The target is the ribonuclease P protein component from Erysipelothrix sp.

Target sequence: MKKERRIKRADEFQGIIKKRNSELNSKFVIYHVPKQESYARVGVSVGKKLGNAVLRNKVKRQLRMMIQDIYQKSYSFDSVVIVRSKYFKSDYASNKQELNELFDYIEQRRYANAKIK

Starting nanobody, with residues numbered sequentially along the chain: EVQLVESGGGLVQPGGSLRLSCTASGMSSDFFLMGWYRQAPGNQRELAATIFRSGGTIYADSVKGRFTISRDKNTVYLQMNSLKPEDTAVYYCHLVEFLGGGKYREYWGQGTQVTVSS

Folding the sequences together gives this model.
């Protein structure tokens, strides 16, 4: 995924989380806000309580690989993806499918809500 | 053309249980998600629970731990336990189909009334 589409700054992470617009399933919490650029941006977070630095970096690499395949520039939102503990109870393909579903769900709900306007 | 038929609503005492079902017909391919929204008088329609093709689920905070959504083929069930008067609403079955190219189609059932009253 291109570096410009990554959210890496702590203040940007906190700004998105503070808006408290989130969707969650058993494996992920995704905070989202309207995108600021013409392309959607995404950040990832793995909490310290989930494991040591080696494990957390491994999970971050996995998430970036998933996101490269599934996160669309055309999504109408920027997001922060936070991993929950049940992530570790499933394989890569299952986690990727559920992450993709949650991103597409957020976009679908934003589309449906815009039609109500 | 997809049609959704809900059943299982009714009148129940606080603390009671109901099981809603929704059967989808006319589908030619996989759906993205199915679930329930609910609408109390004077309120906007709001999510109660959703299940994805993968089996993943989303619940509203107000129903977590009390409601369980599940799927058997083209039928989706909502088991509602420990019902409260605040759960009184019309419950609408909901289905989303992806059409490709980032496009979606939503389908809604006719609704089934759930009333929780002493």
């Amino acid at each position: 995924m291109k570096k410009e589409r990554r959210i890496k700054r702590a203040d940007e992470f906190q700004g998105i989380i503070k808006k408290r617009n989130s969707e969650l399933n058993s494996k992920f919490v995704i905070y989202h806000v309207p995108k600021q650029e013409s392309y959607a941006r995404v950040g990832v977070s793995v909490g310290k309580k989930l494991g040591n630095a080696v494990l957390r970096n491994k999970v971050k690499r996995q998430l970036r690989m998933m996101i490269q395949d599934i996160y669309q520039k055309s999504y109408s939102f920027d997001s922060v993806v936070i991993v929950r503990s049940k992530y570790f109870k499933s394989d890569y393909a299952s986690n990727k499918q559920e992450l993709n579903e949650l991103f597409d769900y957020i976009e679908q709900r934003r589309y449906a809500n815009a039609k109500i306007k | 053309e997809v049609q959704l038929v809900e059943s299982g609503g009714g009148l129940v005492q606080p603390g009671g249980s109901l099981r809603l079902s929704c059967t989808a017909s006319g589908m030619s391919s996989d759906f993205f998600l199915m679930g329930w929204y609910r609408q109390a008088p004077g309120n906007q329609r709001e999510l109660a629970a959703t299940i994805f093709r993968s089996g993943g689920t989303i619940y509203a905070d107000s129903v977590k731990g009390r409601f369980t959504i599940s799927r058997d083929k083209n039928t989706v069930y909502l088991q509602m336990n420990s019902l409260k008067p605040e759960d009184t609403a019309v419950y609408y079955c909901h289905l989303v189909e992806f059409l490709g190219g980032g496009k979606y189609r939503e389908y809604w059932g006719q609704g089934t009334q759930v009333t929780v009253s002493s």

All structures and effects described here come from computational prediction, and real binding may differ.

The first round combines Phe31Asp, Ile58Tyr and Lys103Gly in the nanobody, and is predicted to destabilize the complex severely. Binder Phe31 in CDR1 and Lys103 in CDR3 have no lasting contact with the target, while Ile58 in CDR2 rests against target Tyr105. A bulkier ring could crowd that contact, but the variant has no reliable binding pose to inspect. The starting design remains the running best.

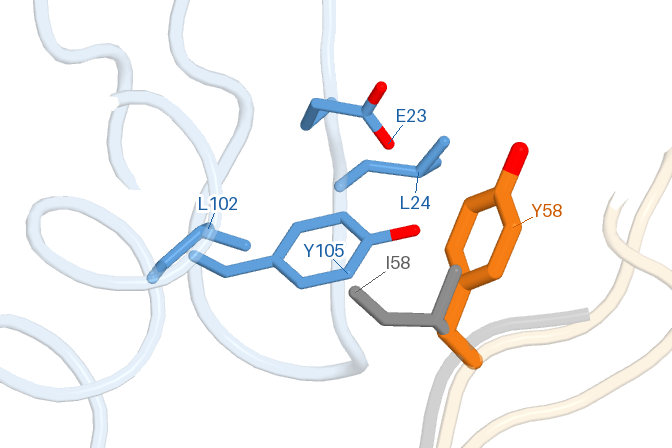
Ile58Tyr overlaid on the earlier pose near target Leu24, Leu102 and Tyr105, with the old side chain gray, the new one orange and target residues blue. These views use one predicted model apiece and draw its polar contacts as dashes; the text goes by what most predictions agree on, which may be fewer bonds.

Next come Arg53Lys and Gly101Leu, which leave predicted stability essentially unchanged. Either basic residue at CDR2 position 53 only grazes target Glu101, and neither glycine nor leucine at CDR3 position 101 holds on to the target. The running best stays as it is.

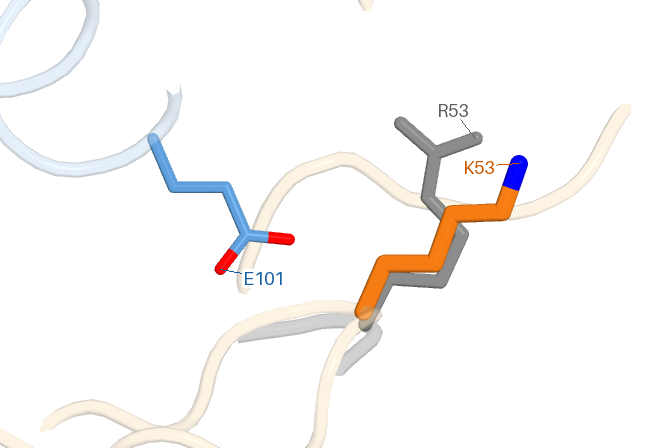
Arg53Lys beside target Glu101.

Phe32Gln, Phe52Tyr and Phe98Tyr together are predicted to destabilize the complex greatly. The original rings, one from each CDR, lie along a target helix: Phe32 against Glu101, Asp104 and Tyr105, Phe52 against Glu101 and Tyr105, and Phe98 against Asp104. Making all three more polar may disturb this surface, though the variant's placement is too uncertain to tell. The mutations are dropped.

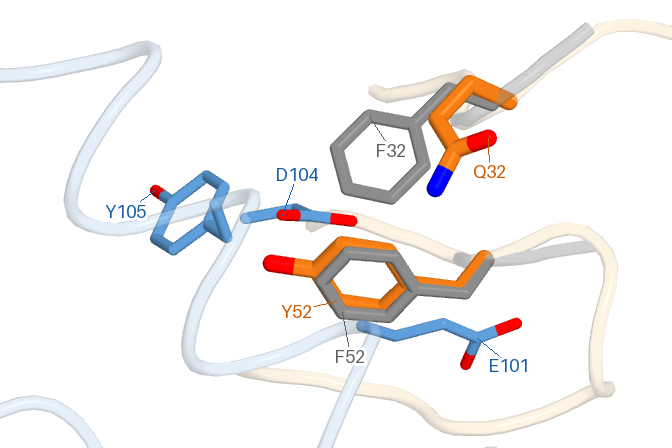
Phe52Tyr and Phe32Gln overlaid on the earlier pose, with target Glu101, Asp104 and Tyr105.

With Phe32Lys and Ile58Trp, the prediction is again for a much less stable complex. Both original side chains touch target Tyr105. Lysine might seem suited to the acidic residues nearby, but it arrives with a large tryptophan, and no dependable pose emerges to separate their effects. Neither is kept.

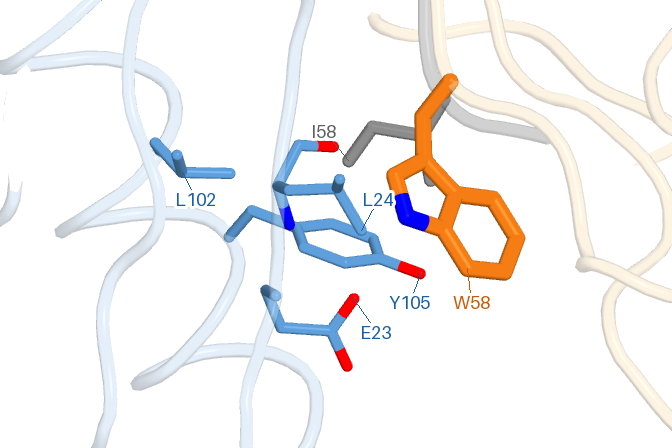
Ile58Trp overlaid on the earlier pose near target Leu24, Leu102 and Tyr105.

The fifth round tries Phe52Leu, Ser54Asn and Tyr104Phe, which are predicted to destabilize the complex. In the running best, CDR2's Ser54 touches target Gln97 and hydrogen-bonds to target Glu101 through both backbone and side chain, while CDR3's Tyr104 lies against target Glu107 and Gln108. The variant sits differently: Leu52 meets target Tyr105, Gln108 and Arg109, Asn54 meets Tyr105, and Phe104 reaches Tyr111. The lost hydrogen bonds may have helped fix the binder's position along the helix. This set is discarded.

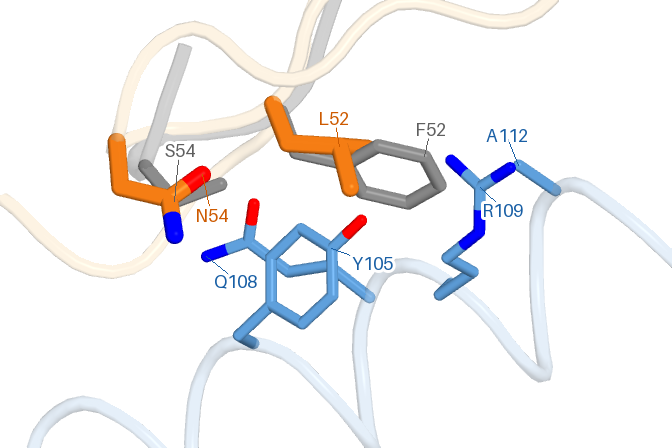
Phe52Leu and Ser54Asn, with the old binder laid onto the new pose, near target Tyr105, Gln108 and Arg109.

Ser28Ile, Arg53Lys and Gly102Arg are predicted to stabilize the complex. Position 28 in CDR1 stays clear of the target, and position 53 still only brushes it. In CDR3, where glycine made no lasting contact, Arg102 forms a salt bridge with target Asp104, hydrogen-bonds to the backbone of target Ser74 and leans on target Tyr75 and Glu107. Binder Phe98 loses its contact with target Asp104. The arginine's reach is a plausible source of the gain, although it is not tested alone. All three mutations enter the running best.

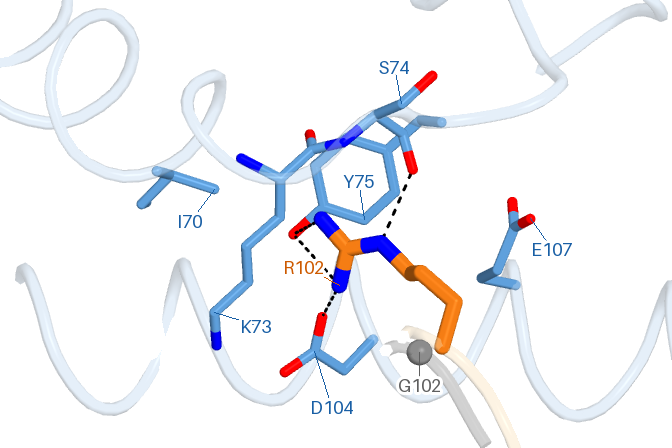
Gly102Arg among target Ser74, Tyr75, Asp104 and Glu107.

For Val96Ile, Phe98Tyr and Tyr104Gln, all in CDR3, a large destabilization is predicted. Binder Val96 and Tyr104 both rest on target Gln108, whereas Phe98 no longer has a stable contact. Enlarging one partner of that glutamine and stripping the ring from the other could spoil the fit, but the variant cannot be placed with confidence. The running best is unchanged.

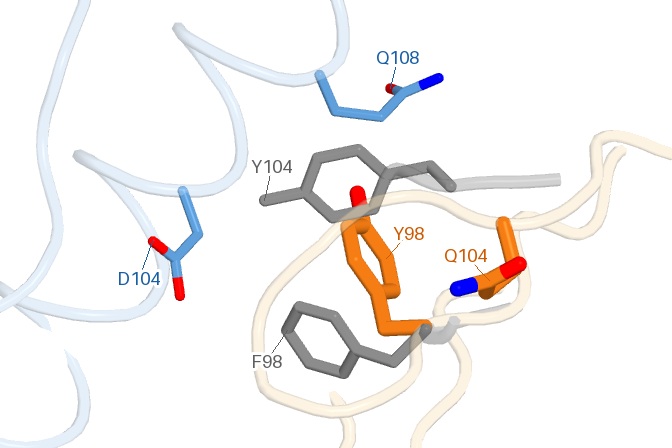
Tyr104Gln and Phe98Tyr overlaid on the earlier pose, with target Asp104 and Gln108.

Round eight pairs Phe98Lys with Arg102Ile, and the complex is predicted to become more stable. Lys98 takes over the salt bridge to target Asp104, while Ile102 nestles against target Gln72, Ser74, Tyr75 and Glu107. Binder Tyr104 also gains packing and hydrogen bonding with target Asp104, and framework Tyr37 gains a hydrogen bond to target Arg109. The pair appears to divide the work, with one residue supplying charge and the other a compact hydrophobic surface. Both are carried forward.

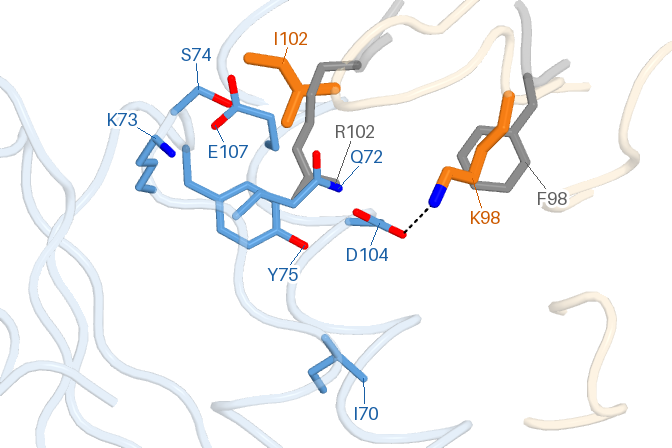
Arg102Ile and Phe98Lys with target Gln72, Ser74, Tyr75, Asp104 and Glu107.

Introducing Val96Thr, Gly101Ala and Tyr104Ser is predicted to destabilize the complex. Thr96 and Ser104 only skim target Gln108, and serine reproduces none of the tyrosine's contacts with target Asp104 and Glu107. The backbone hydrogen bond that binder Gly101 now makes to target Gln72 disappears, and binder Ile102 lets go of target Tyr75 and Glu107. CDR3 seems to loosen as a whole, and the mutations are set aside.

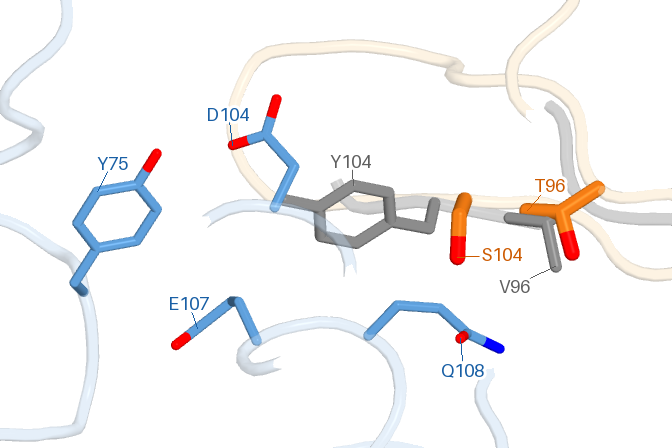
Tyr104Ser and Val96Thr near target Tyr75, Asp104, Glu107 and Gln108.

Lys98Phe with Gly101Leu is predicted to destabilize the complex sharply. Phenylalanine cannot form the salt bridge to target Asp104, and leucine lacks the glycine's bond to target Gln72. Binder Ile102 also leaves target Tyr75, and binder Tyr104 leaves target Glu107. A new salt bridge from binder Glu1 to target Lys117 apparently does not compensate, and the running best stands.

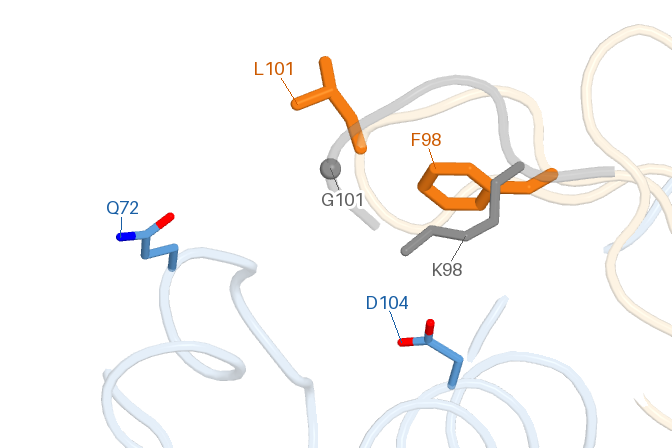
Lys98Phe and Gly101Leu with target Gln72 and Asp104.

The eleventh round brings Ile102Val, Tyr104Asp and Glu106Gly, with a steep predicted loss of stability. None of the new CDR3 residues keeps a lasting target contact. Binder Glu106 had hydrogen-bonded to target Gln108 and paired with target Arg109, and the bond from binder Tyr37 to that arginine goes too. Smaller side chains offer less surface, and the new aspartate may be repelled by target Asp104 and Glu107. All three are left behind.

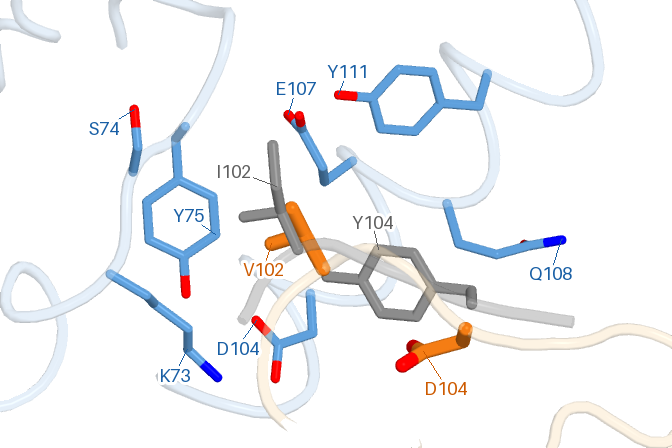
Ile102Val and Tyr104Asp near target Ser74, Tyr75, Asp104, Glu107 and Gln108.

Phe32Asn and Gly101Leu are predicted to make the complex less stable. Asn32 makes only glancing contact with target Glu101, Asp104 and Tyr105, where the ring had packed. Binder Leu101 touches target Gln72 but loses the backbone hydrogen bond, and binder Tyr104 loses its bond to the backbone of target Asp104. Either mutation could be responsible, and neither is retained.

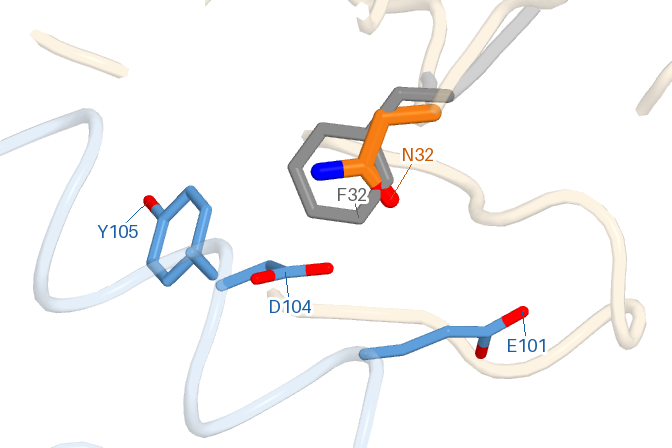
Phe32Asn facing target Glu101, Asp104 and Tyr105.

Combining Phe52Tyr, Val96His and Ile102Arg is predicted to destabilize the complex heavily, and the variant has no trustworthy pose. The original residues make packing contacts with target Glu101 and Tyr105, with Gln108, and with the loop around Ser74, respectively. Arginine at binder position 102 was part of an earlier gain, so its effect may depend on its neighbors, or the other mutations may dominate. The running best carries on.

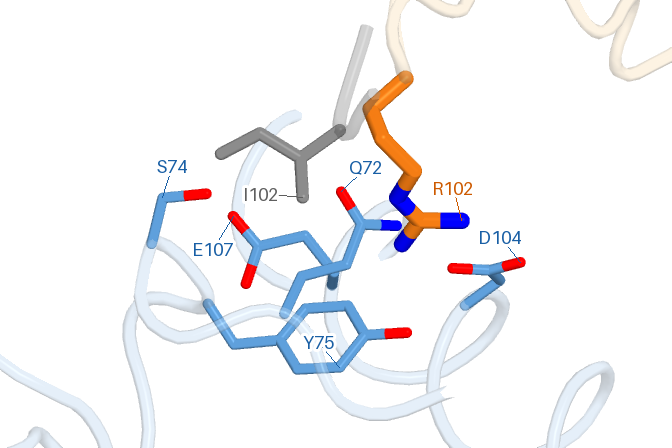
Ile102Arg overlaid on the earlier pose near target Gln72, Ser74, Tyr75, Asp104 and Glu107.

Round fourteen tests Phe32Glu alone, and it is predicted to stabilize the complex. The local contacts do not explain this: the ring's packing is lost, and Glu32 sits near the like charge of target Asp104. Binder Val96 also eases off target Gln108, and binder Tyr104 gives up its hydrogen bonds to target Asp104.

CDR3, however, now engages the target's C-terminal tail. Binder Leu99 and Lys103 meet target Ile116, Ile102 adds target Ala114, and Tyr104 forms backbone-to-backbone hydrogen bonds with both. This rearrangement may outweigh the local cost. Glu32 joins the running best.

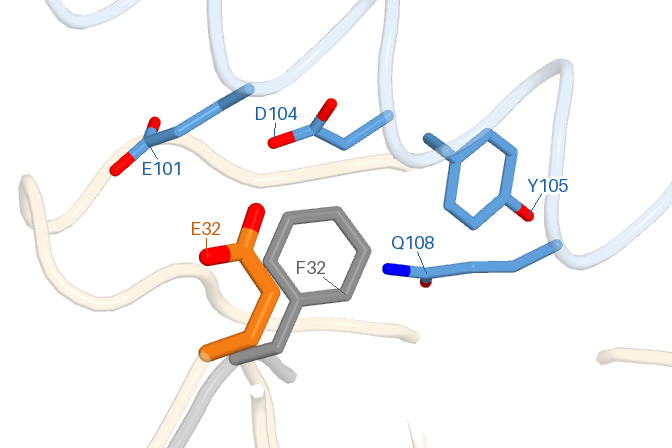
Phe32Glu with target Glu101, Asp104, Tyr105 and Gln108.

Ile58His, Gly101Thr and Tyr104Asn bring a large predicted destabilization, with no well-defined pose. Binder Ile58 contacts target Tyr105, and Gly101 now only brushes target Gln72. Binder Tyr104 lies against target Gln108, Ala114 and Lys115 and hydrogen-bonds to the Gln108 backbone, a span that asparagine is probably too short to cover. The set is not adopted.

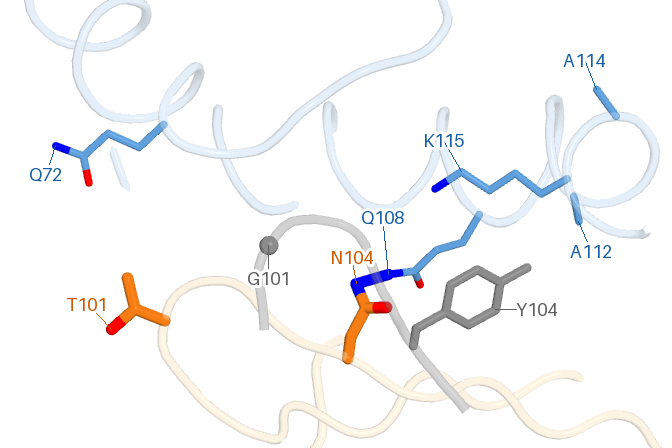
Tyr104Asn and Gly101Thr near target Gln72, Gln108, Ala114 and Lys115.

Restoring two starting residues through Lys98Phe and Ile102Gly is predicted to destabilize the complex drastically, leaving its pose uncertain. This removes the charge that pairs with target Asp104 along with the side chain that links the target's Ser74 loop to its Glu107 and Ala114. The rearranged CDR3 probably relies on one or both, and both stay in the running best.

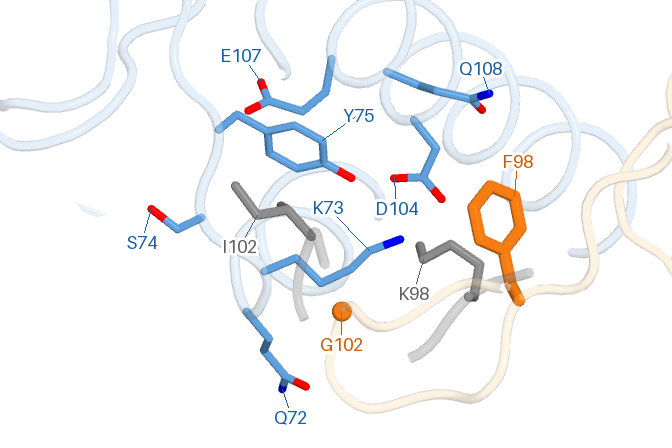
Ile102Gly and Lys98Phe near target Gln72, Ser74, Tyr75, Asp104 and Glu107.

Under Ile58Thr and Val96Ile, predicted stability falls a long way and no convincing pose remains. Threonine offers target Tyr105 less hydrophobic surface than isoleucine does. Val96 is only lightly in touch with target Gln108, so a larger residue there might instead disturb the nanobody's own packing. Neither mutation goes forward.

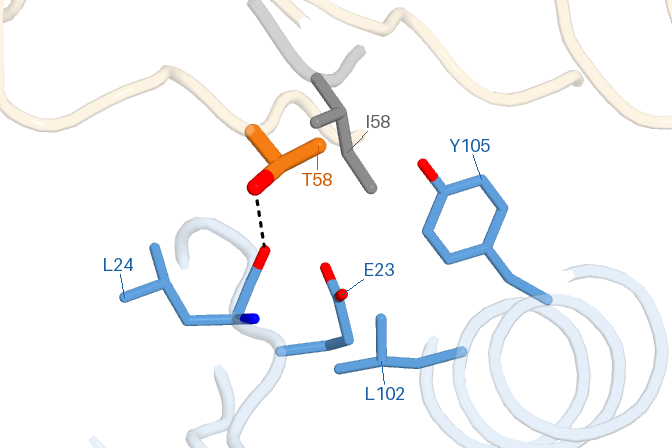
Ile58Thr near target Leu24, Leu102 and Tyr105.

Leu33Gly and Ser54Pro are predicted to destabilize the complex strongly, and the binder's position becomes unclear. Glycine removes a CDR1 side chain that rests on target Tyr105. Proline has neither a backbone NH nor a hydroxyl, so it cannot donate the serine's hydrogen bonds to target Glu101. The pair is dropped.

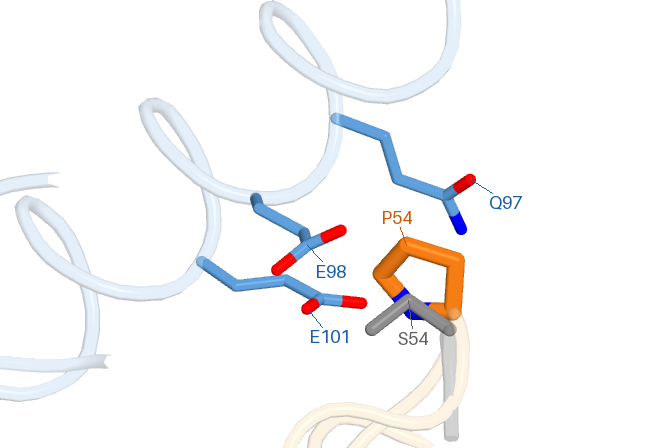
Ser54Pro overlaid on the earlier pose, with target Gln97, Glu98 and Glu101.

Round nineteen makes Thr50Tyr, Phe52His and Glu106Gln, for which the prediction is a far less stable complex without a settled pose. Tyrosine adds bulk in CDR2 where Thr50 just reaches target Tyr105, and histidine makes the ring at position 52 smaller and more polar. Glutamine removes the charge that lets binder Glu106 form salt bridges with target Arg109 and Lys115. Any of these could contribute, and none is kept.

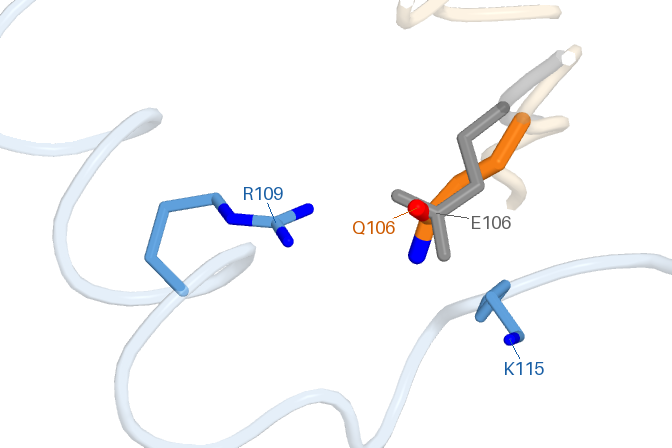
Glu106Gln overlaid on the earlier pose, with target Arg109 and Lys115.

The best design overall is the one from round fourteen, carrying Ser28Ile, Phe32Glu, Arg53Lys, Phe98Lys and Gly102Ile. It is predicted to form a much more stable complex than the starting nanobody, and its interface is modelled with confidence.

Final sequence: EVQLVESGGGLVQPGGSLRLSCTASGMISDFELMGWYRQAPGNQRELAATIFKSGGTIYADSVKGRFTISRDKNTVYLQMNSLKPEDTAVYYCHLVEKLGGIKYREYWGQGTQVTVSS

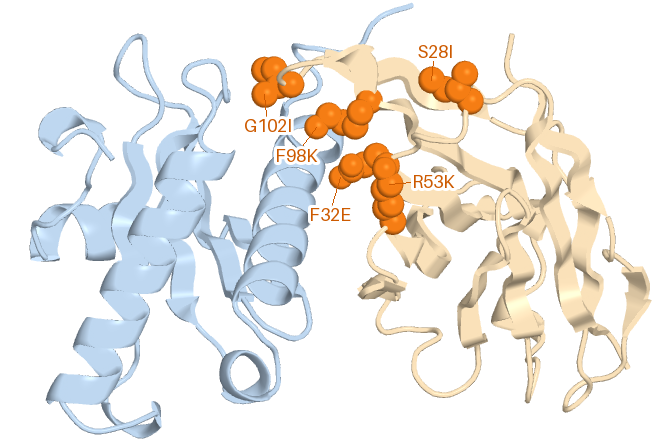
The whole final complex, with the target pale blue, the binder pale orange and side chains that differ from the start as orange spheres.

Against this target, the predictions favor a binder that holds the helix from Gln97 to Arg109 while CDR3 reaches the neighboring loop and tail. Target Tyr105 is best met by the hydrophobic trio of binder Leu33, Phe52 and Ile58, and target Glu101 by a small hydrogen-bond donor, Ser54. Complementary charges suit the rest of the helix: binder Lys98 for target Asp104, and binder Glu106 for target Arg109 and the tail's Lys115, supported by the bond from binder Tyr37 to that arginine.

The predictions also favor a branched hydrophobic residue, isoleucine, at binder position 102 against the target's Ser74 loop, and tyrosine at binder position 104 between helix and tail. Binder Leu99 and Lys103 cover target Ile116, and binder Arg105 hydrogen-bonds to the backbone of target Lys117. Glutamate is preferred to phenylalanine at binder position 32, apparently for an indirect effect on CDR3.

The changes to avoid are shrinking binder positions 102 and 104, removing the charges at 98 and 106, and disturbing the residues that meet target Tyr105 and Glu101. These were tried in combinations, so the predictions speak more firmly about the groups than about any single mutation.